The surface this nanobody covered lies near the C-terminal end of the phosphatase YidA from Exiguobacterium. It is a patch of helices and loops where acidic side chains sit beside a few hydrophobic ones, with an arginine on a neighboring loop. None of the binders described here was made or tested, and both the structures and the effects on binding are predictions.

The target sequence: MSRYLIAVDLDGTLLRDDKTISDRNIRALQAAREAGHEVMIATGRPQRHSIMYYEQLGLTTPLINFNGALVHHPKDTSYAVTHRPIPLKTAHDIIEEVSETRAHNIVVEVTDHVYFHKDPQEFYSPYAERALSVTSGDLLKHLQEEPTSLLIHATKEHVDHVRSRLNKVHAEAVLNRQWRMPEHMIEVMSQNTSKALGLRAVSKHLNINRKNIIAFGDEENDLEMLDYVGTGVAMGNAISQLKAVANEVTASNMDDGIAIYLEEKLGIKA

The starting nanobody: DVQLVESGGGLVQPGGSLRLSCAASESIIRGSILAWYRQGPGEQRELVAVIGLDGSTKYADSVKGRFTISRDNAKNMVYLLMSNLRPEDTAVYYCNRITGTPWGQGTQVTVSS

This is the structural model for those sequences.
Amino acid sequence: MSRYLIAVDLDGTLLRDDKTISDRNIRALQAAREAGHEVMIATGRPQRHSIMYYEQLGLTTPLINFNGALVHHPKDTSYAVTHRPIPLKTAHDIIEEVSETRAHNIVVEVTDHVYFHKDPQEFYSPYAERALSVTSGDLLKHLQEEPTSLLIHATKEHVDHVRSRLNKVHAEAVLNRQWRMPEHMIEVMSQNTSKALGLRAVSKHLNINRKNIIAFGDEENDLEMLDYVGTGVAMGNAISQLKAVANEVTASNMDDGIAIYLEEKLGIKA
Amino acid sequence: DVQLVESGGGLVQPGGSLRLSCAASESIIRGSILAWYRQGPGEQRELVAVIGLDGSTKYADSVKGRFTISRDNAKNMVYLLMSNLRPEDTAVYYCNRITGTPWGQGTQVTVSS
């Protein structure tokens, strides 16, 4: 049997809605590793919000954070880190433009260092959890390192204008994605950032051919990854666009879709 | 300035063929999963065919075996070759990135019965 690389997204994929991993999924992924396959996480989350799941699964692979903007190895300091930050000037230009609107806030992440443009209300406290540092105040003053991501919490009135500016003025340097929840949250990251690019780097490092990669996902940030890999598997709860690019569809994140697929495809006995 | 311009539609008899074309900027074509959609009168826009970054293709069941999507990154084009056309294929056809914005004006395909 060929050695596979099994890449899983977190939210809406590996994680149940309560943000836990089911026992069945844990056992199936562990059994896959015991069979000689590699398991890894490819997530939009920062390390600080994903490392607990990495540890829970006992992983020994590189970790893809920030949708591919950060690719690193939590347990192997010899692994060459890839970091694709937004150019500082572009970040400042975007912050300045957005500040002229009445955005609710701007959250900036330099890996696990968090900046808020305005003093955060309780609504934003989850973004700061487990942060290595938190800075609040004028980002044009405080942000002096190239950020991994910007999160713009736009108003309903201005969200389309902000996205239009990002797509027209800043498109050579950044890409953007509007989240489904919370509403009007725009995630900005460096151009040419994707989970697929991160996964290509990891598979090369592990010497696993792209056709032997199985990837699971549910949302728009998984489109490139599921298109890239030999076997893209959309979760049952996935958006219709992802199901359209996937090779197969499995059960939802609430119904152990990862375990069901691996048991059937790879003969894994959990 | 993402702009995708569709062309090649027209009136065709059942069983006939048409080739639709879509022009886009180089940066959009190379960086995107591309798709053809169609929308009949009073209907929602539906996905017809998808082509990935490296040329892999997928099709809606209603058109599988009759339609072929292709891309030419050097010419910044995506195409839909439609064969064995049926009256139910009558629709306005749109190309787009799989994310679906912004939309072009589309190209009308009418299969007379």
């Amino acid at each position: 049997m060929s050695r596979y690389l099994i890449a899983v997204d977190l939210d809406g994929t590996l994680l149940r809605d309560d943000k836990t991993i089911s026992d069945r999924n844990i056992r199936a992924l562990q059994a896959a590793r015991e069979a000689g396959h590699e398991v890894m996480i490819a997530t939009g989350r920062p390390q600080r919000h994903s490392i607990m799941y990495y540890e829970q699964l006992g992983l020994t692979t590189p970790l893809i954070n920030f949708n591919g903007a950060l690719v690193h190895h939590p347990k192997d300091t010899s692994y060459a880190v890839t970091h694709r930050p937004i150019p500082l000037k572009t970040a400042h230009d975007i912050i300045e433009e957005v500040s002229e609107t009445r955005a609710h806030n701007i959250v900036v992440e330099v890996t696990d260092h968090v900046y808020f443009h305005k003093d955060p209300q309780e609504f934003y406290s989850p973004y700061a959890e487990r942060a290595l540092s938190v800075t609040s105040g004028d980002l044009l003053k405080h942000l002096q390192e190239e950020p991994t991501s910007l999160l713009i919490h736009a108003t309903k009135e201005h969200v389309d204008h902000v996205r239009s500016r990002l797509n027209k003025v800043h498109a050579e340097a950044v890409l953007n994605r509007q989240w489904r929840m919370p509403e009007h949250m725009i995630e900005v990251m460096s151009q040419n950032t994707s989970k697929a690019l991160g996964l290509r780097a990891v598979s090369k490092h592990l010497n696993i051919n792209r056709k032997n990669i199985i990837a699971f996902g549910d949302e728009e940030n998984d489109l490139e990854m599921l298109d890239y890999v030999g076997t893209g598997v959309a979760m049952g709860n996935a958006i219709s666009q992802l199901k359209a690019v996937a090779n197969e569809v499995t059960a939802s994140n609430m119904d152990d879709g990862i375990a069901i697929y691996l048991e059937e495809k790879l003969g894994i006995k959990a | 300035d993402v702009q995708l311009v569709e062309s090649g539609g027209g009136l065709v008899q059942p069983g006939g063929s048409l080739r639709l074309s879509c022009a886009a900027s180089e940066s959009i074509i190379r960086g995107s999963i591309l798709a053809w959609y169609r929308q009949g009168p009073g209907e929602q826009r539906e996905l017809v065919a998808v082509i990935g970054l490296d040329g892999s293709t997928k099709y809606a069941d209603s058109v599988k075996g009759r339609f072929t999507i292709s891309r030419d990154n050097a010419k910044n084009m995506v195409y839909l070759l439609m064969s064995n056309l049926r009256p139910e294929d009558t629709a306005v056809y749109y190309c787009n990135r799989i994310t679906g914005t912004p939309w072009g004006q589309g190209t009308q395909v009418t299969v007379s019965s």

Residues are numbered sequentially along each chain, not by an antibody scheme. At the start, the binder's I33 in CDR1 rested on the target's L223, D227 and V245, and its framework residue L47 touched the target's A244. CDR2 supplied polar contacts, while CDR3 lay against the target's E220, L223 and Q241. Each design was compared with the parent sequence, meaning the best one up to that point.

The first design made the substitution K58L in CDR2. The lysine had packed against the target's V245 and A246 and hydrogen bonded to the backbone of V245. The variant was a much poorer predicted binder, with no reliable placement on the target. Leucine cannot donate a side-chain hydrogen bond, so losing that polar anchor may have been the cost.

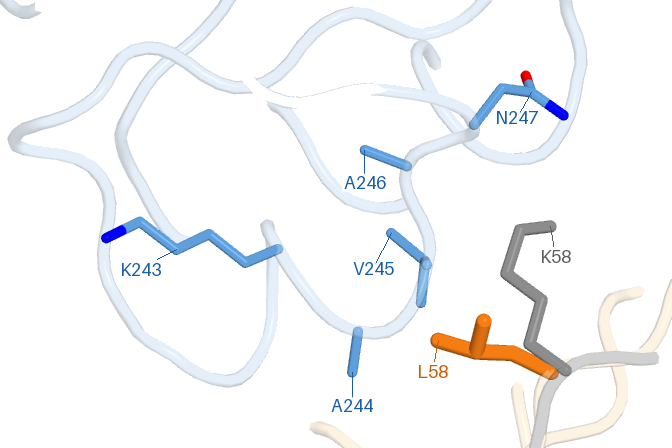
K58L laid onto the parent's pose near target residues K243 to N247, with the old side chain in gray, the new one in orange and the target's residues in blue. These views use one predicted model apiece and draw its polar contacts as dashes; the text follows the consensus of the predictions, so the two can differ.

Next came V50L and K58Y in CDR2, with T99D in CDR3. The binder's V50 had only grazed the target's A244 and V245, K58 had held the V245 backbone, and T99 had rested on the target's E220. The calculation strongly disfavored the combination and gave no dependable pose. An aspartate next to a glutamate could be repelled, and the larger residues could crowd the surface, but these effects could not be separated.

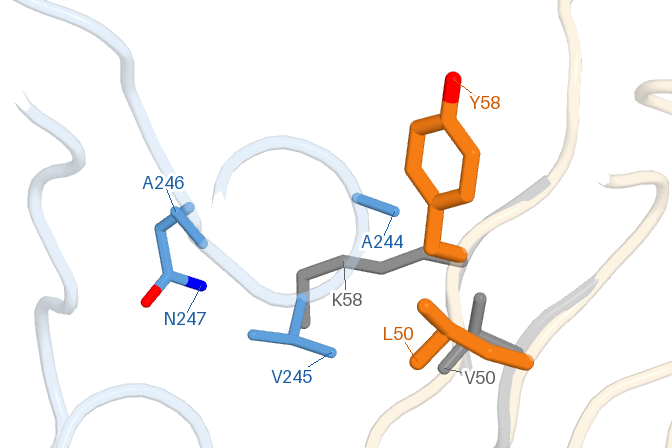
K58Y and V50L overlaid on the parent's pose, beside target residues A244 to N247.

Another design combined D54L, I98F and T99D. In the binder, D54 had formed a salt bridge with the target's R210 while sitting near the like-charged D227, I98 had packed on the target's L223 and Q241, and T99 on E220. This variant was expected to be a weaker binder. Its position on the target was uncertain, leaving an oversized ring and a misplaced negative charge among the possible causes.

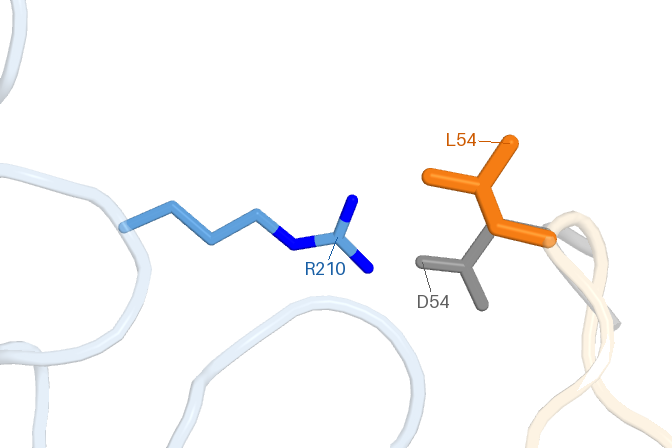
D54L laid onto the parent's pose, next to the target's R210.

The substitution L53I altered a CDR2 residue whose backbone hydrogen bonded to the target's D227. It was predicted to stabilize the complex and was carried forward. Isoleucine kept the same bond, and the binder's D54 no longer sat close to D227. A small shift of the loop may have eased repulsion between the two acids.

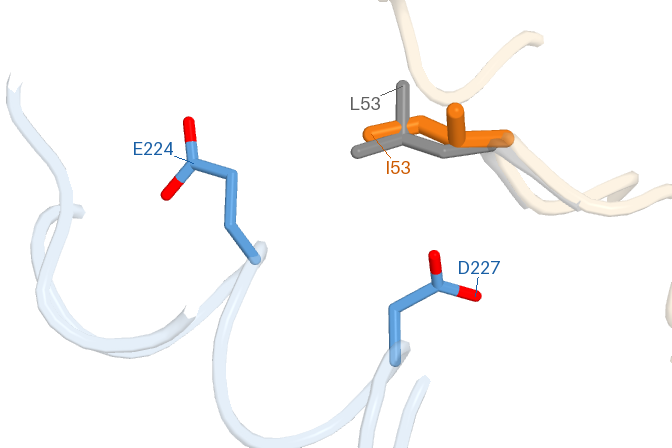
L53I with the target's E224 and D227.

D54R then reversed the charge of the binder residue that paired with the target's R210. The result was a better predicted binder, and it became the parent sequence. The new arginine packed against the target's R210 and Y228, although it now put positive charge beside positive charge. Arginines can stack through their flat ends, and the wider patch is acidic, so packing and overall charge may have outweighed the lost salt bridge.

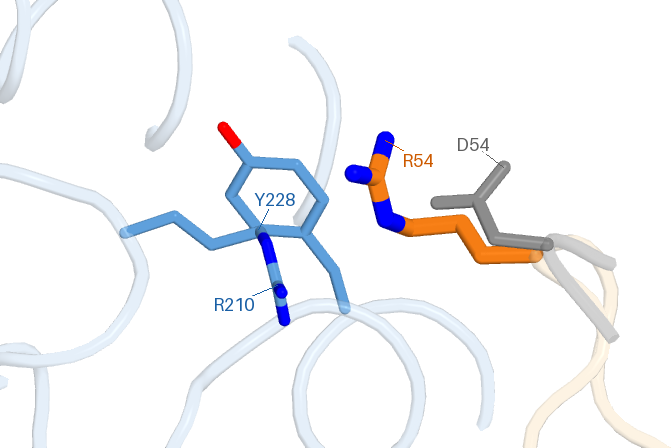
D54R with the target's R210 and Y228.

Three CDR2 substitutions followed: V50S, G52P and K58R. The binder's V50 had lightly touched the target's A244 and V245, G52 had brushed D227, and K58 in this parent lay against N247. Together they were expected to reduce affinity sharply, and no trustworthy pose emerged. Proline restricts a backbone far more than glycine does and might have distorted the loop, though either of the other changes could have contributed.

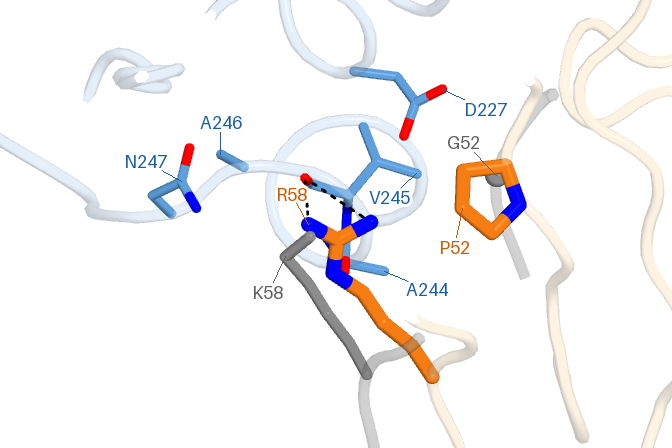
K58R and G52P near the target's D227 and A244 to N247.

The next design carried I33K, G52N and T99K. The binder's I33 had covered the target's L223, D227 and V245, with G52 just reaching D227 and T99 resting on E220. These substitutions were predicted to destabilize the complex greatly, and the binding arrangement was unresolved. Lysine might seem suited to an acidic surface, but at position 33 it would also bring a charge against leucine and valine. That is one plausible cause among the three changes.

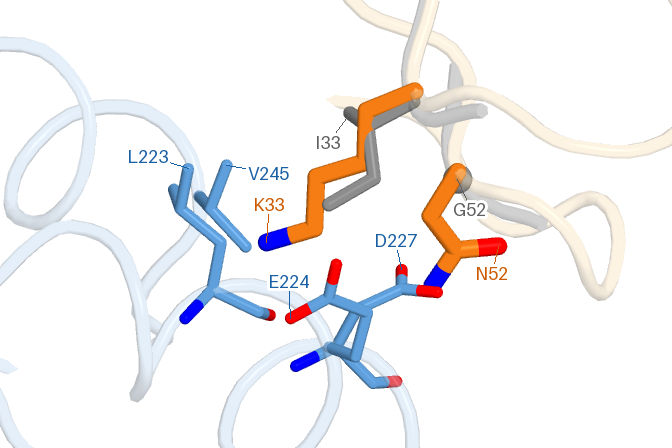
I33K and G52N overlaid on the parent's pose, with the target's L223, E224, D227 and V245.

I53L restored the original CDR2 leucine, alongside T99I and T101E in CDR3. The binder's I53 had bonded through its backbone to the target's D227, T99 had touched E220, and T101 had no consistent partner. The calculation favored this design, and all three substitutions passed into the parent sequence. L53 retained the backbone bond and E101 made no lasting contact, while I99 reached across the target's E220, L223 and Q241. Broader hydrophobic packing was the likeliest explanation, although T99I was never tried alone.

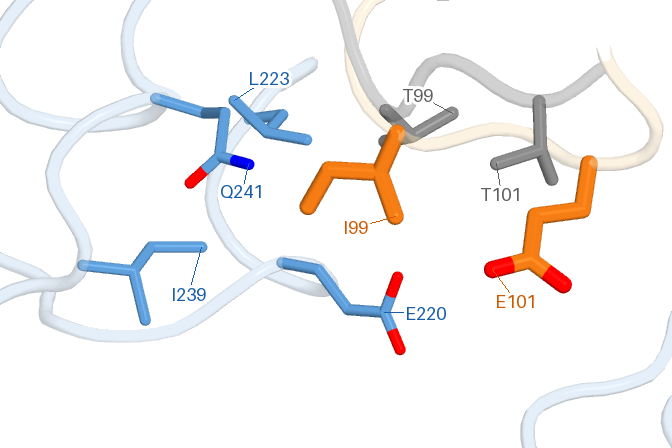
T99I and T101E with the target's E220, L223, I239 and Q241.

R54L, I98F and I99D were then introduced together. The binder's R54 had leaned on the target's R210, and the two isoleucines had shared L223 and Q241, with I99 also touching E220. A far weaker binder was expected from this sequence, which had no well-defined pose. Aspartate would replace a hydrophobic contact with a charge close to the target's glutamate, possibly adding to disruption from the other two substitutions.

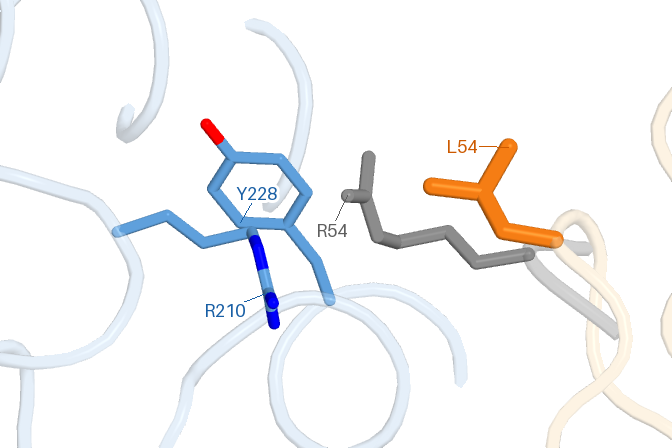
R54L laid onto the parent's pose, beside the target's R210 and Y228.

Another CDR2 design brought together L53T, R54Y and S56R. The binder's L53 backbone and S56 had both hydrogen bonded to the target's D227, and R54 had packed on R210. It was a poorer predicted binder than the parent sequence. Yet T53 kept the backbone bond, Y54 packed on the target's R210, D227 and Y228, and R56 bonded to N247 and the backbones of L226 and V229. These contacts did not explain the decline, a reminder that a busier interface need not be a more favorable one.

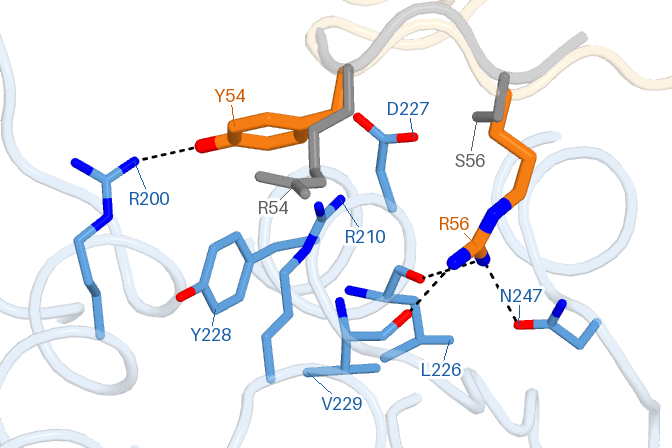
S56R and R54Y among target residues including R210, L226 to V229 and N247.

In CDR3, I98F and I99D were combined with E101K. The binder's isoleucines had covered the target's L223 and Q241, and I99 had reached E220, whereas E101 had no regular contact. The trio was strongly disfavored by the calculation and could not be placed reliably. Since this design kept R54, the shared CDR3 pair became the more likely culprit here and in the earlier designs with F98 and D99, though neither residue was isolated.

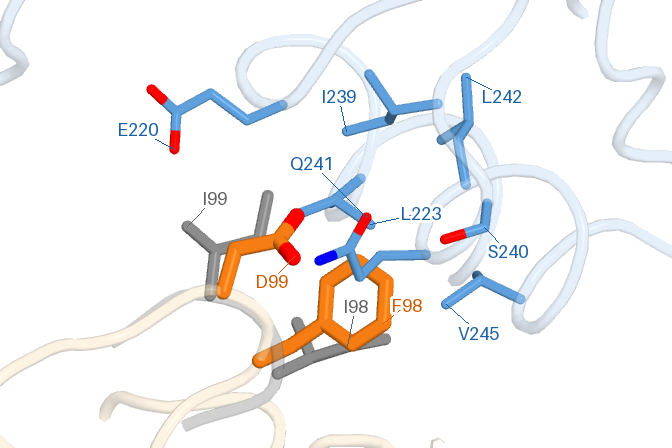
I98F and I99D overlaid on the parent's pose, near target residues including E220, L223, Q241 and V245.

S56Y replaced the small CDR2 serine that hydrogen bonded to the target's D227. This single substitution was expected to reduce affinity substantially. The tyrosine found no stable contact, and a new bond from the binder's K58 to the backbone of the target's A246 evidently did not compensate. The rigid ring probably gave up a polar contact without being able to reach a replacement.

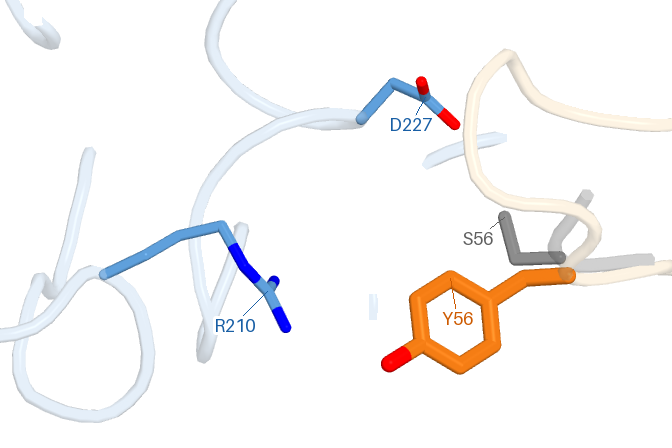
S56Y with the target's R210 and D227.

S32N in CDR1 was paired with S56R in CDR2. The binder's S32 had no persistent target contact, while S56 had bonded to the target's D227. The pair was expected to enhance affinity and joined the parent sequence. N32 also lacked a steady partner, but R56 hydrogen bonded to the target's N247. A long, flexible donor may reach what tyrosine could not, which would suggest that L53T or R54Y had held back the earlier R56 design. An indirect contribution from N32 remained possible.

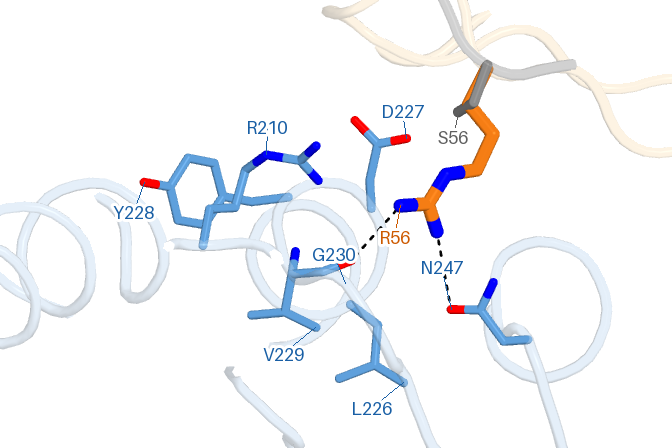
S56R among target residues including R210, D227, V229 and N247.

G52S, R54K and I99N came next. The binder's G52 had skimmed the target's D227, R54 had packed on R210, and I99 had spanned E220, L223 and Q241. The design was predicted to destabilize the complex severely, with no convincing pose. Asparagine would offer less hydrophobic surface, lysine lacks arginine's flat end, and serine needs more room than glycine, so any of them might have mattered.

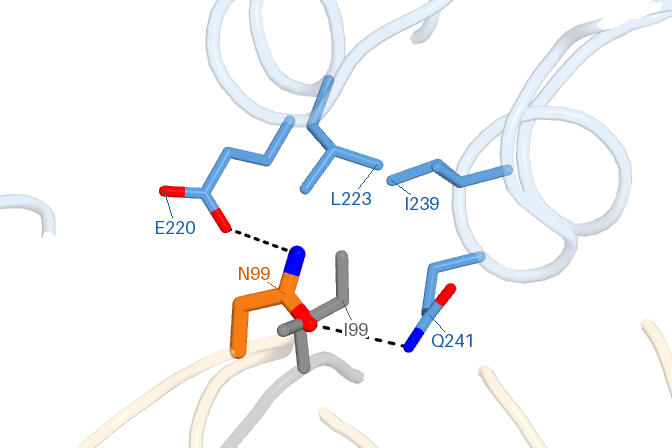
I99N with the target's E220, L223, I239 and Q241.

The best design overall was therefore the one that added S32N and S56R: DVQLVESGGGLVQPGGSLRLSCAASESIIRGNILAWYRQGPGEQRELVAVIGLRGRTKYADSVKGRFTISRDNAKNMVYLLMSNLRPEDTAVYYCNRIIGEPWGQGTQVTVSS

It differed from the start by S32N, D54R, S56R, T99I and T101E. It was a far better predicted binder than the starting nanobody, and its interface was modelled with confidence.

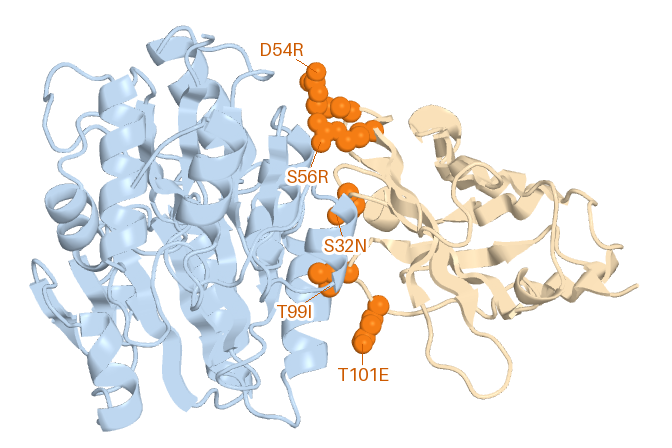
The whole final complex, with the target in pale blue, the binder in pale orange and the side chains that differ from the start as orange spheres.

On this target, the predictions favored aliphatic side chains around L223, supplied by isoleucines at binder positions 33, 98 and 99, which also reached the target's V245, Q241 and E220. In CDR2 they favored a backbone hydrogen bond from position 53 to the target's D227, with either leucine or isoleucine there. Arginine was preferred at binder position 54, packing on the target's R210, and appeared in the best design at 56, bonding to N247. Lysine was worth keeping at binder position 58, where it ended up against the target's A244. The clearest things to avoid were leucine at 58 and tyrosine at 56, each disfavored on its own. Charges at 33 or 99, asparagine at 99, phenylalanine at 98 and replacements for V50 or G52 appeared only in disfavored combinations, so the case against each is less certain.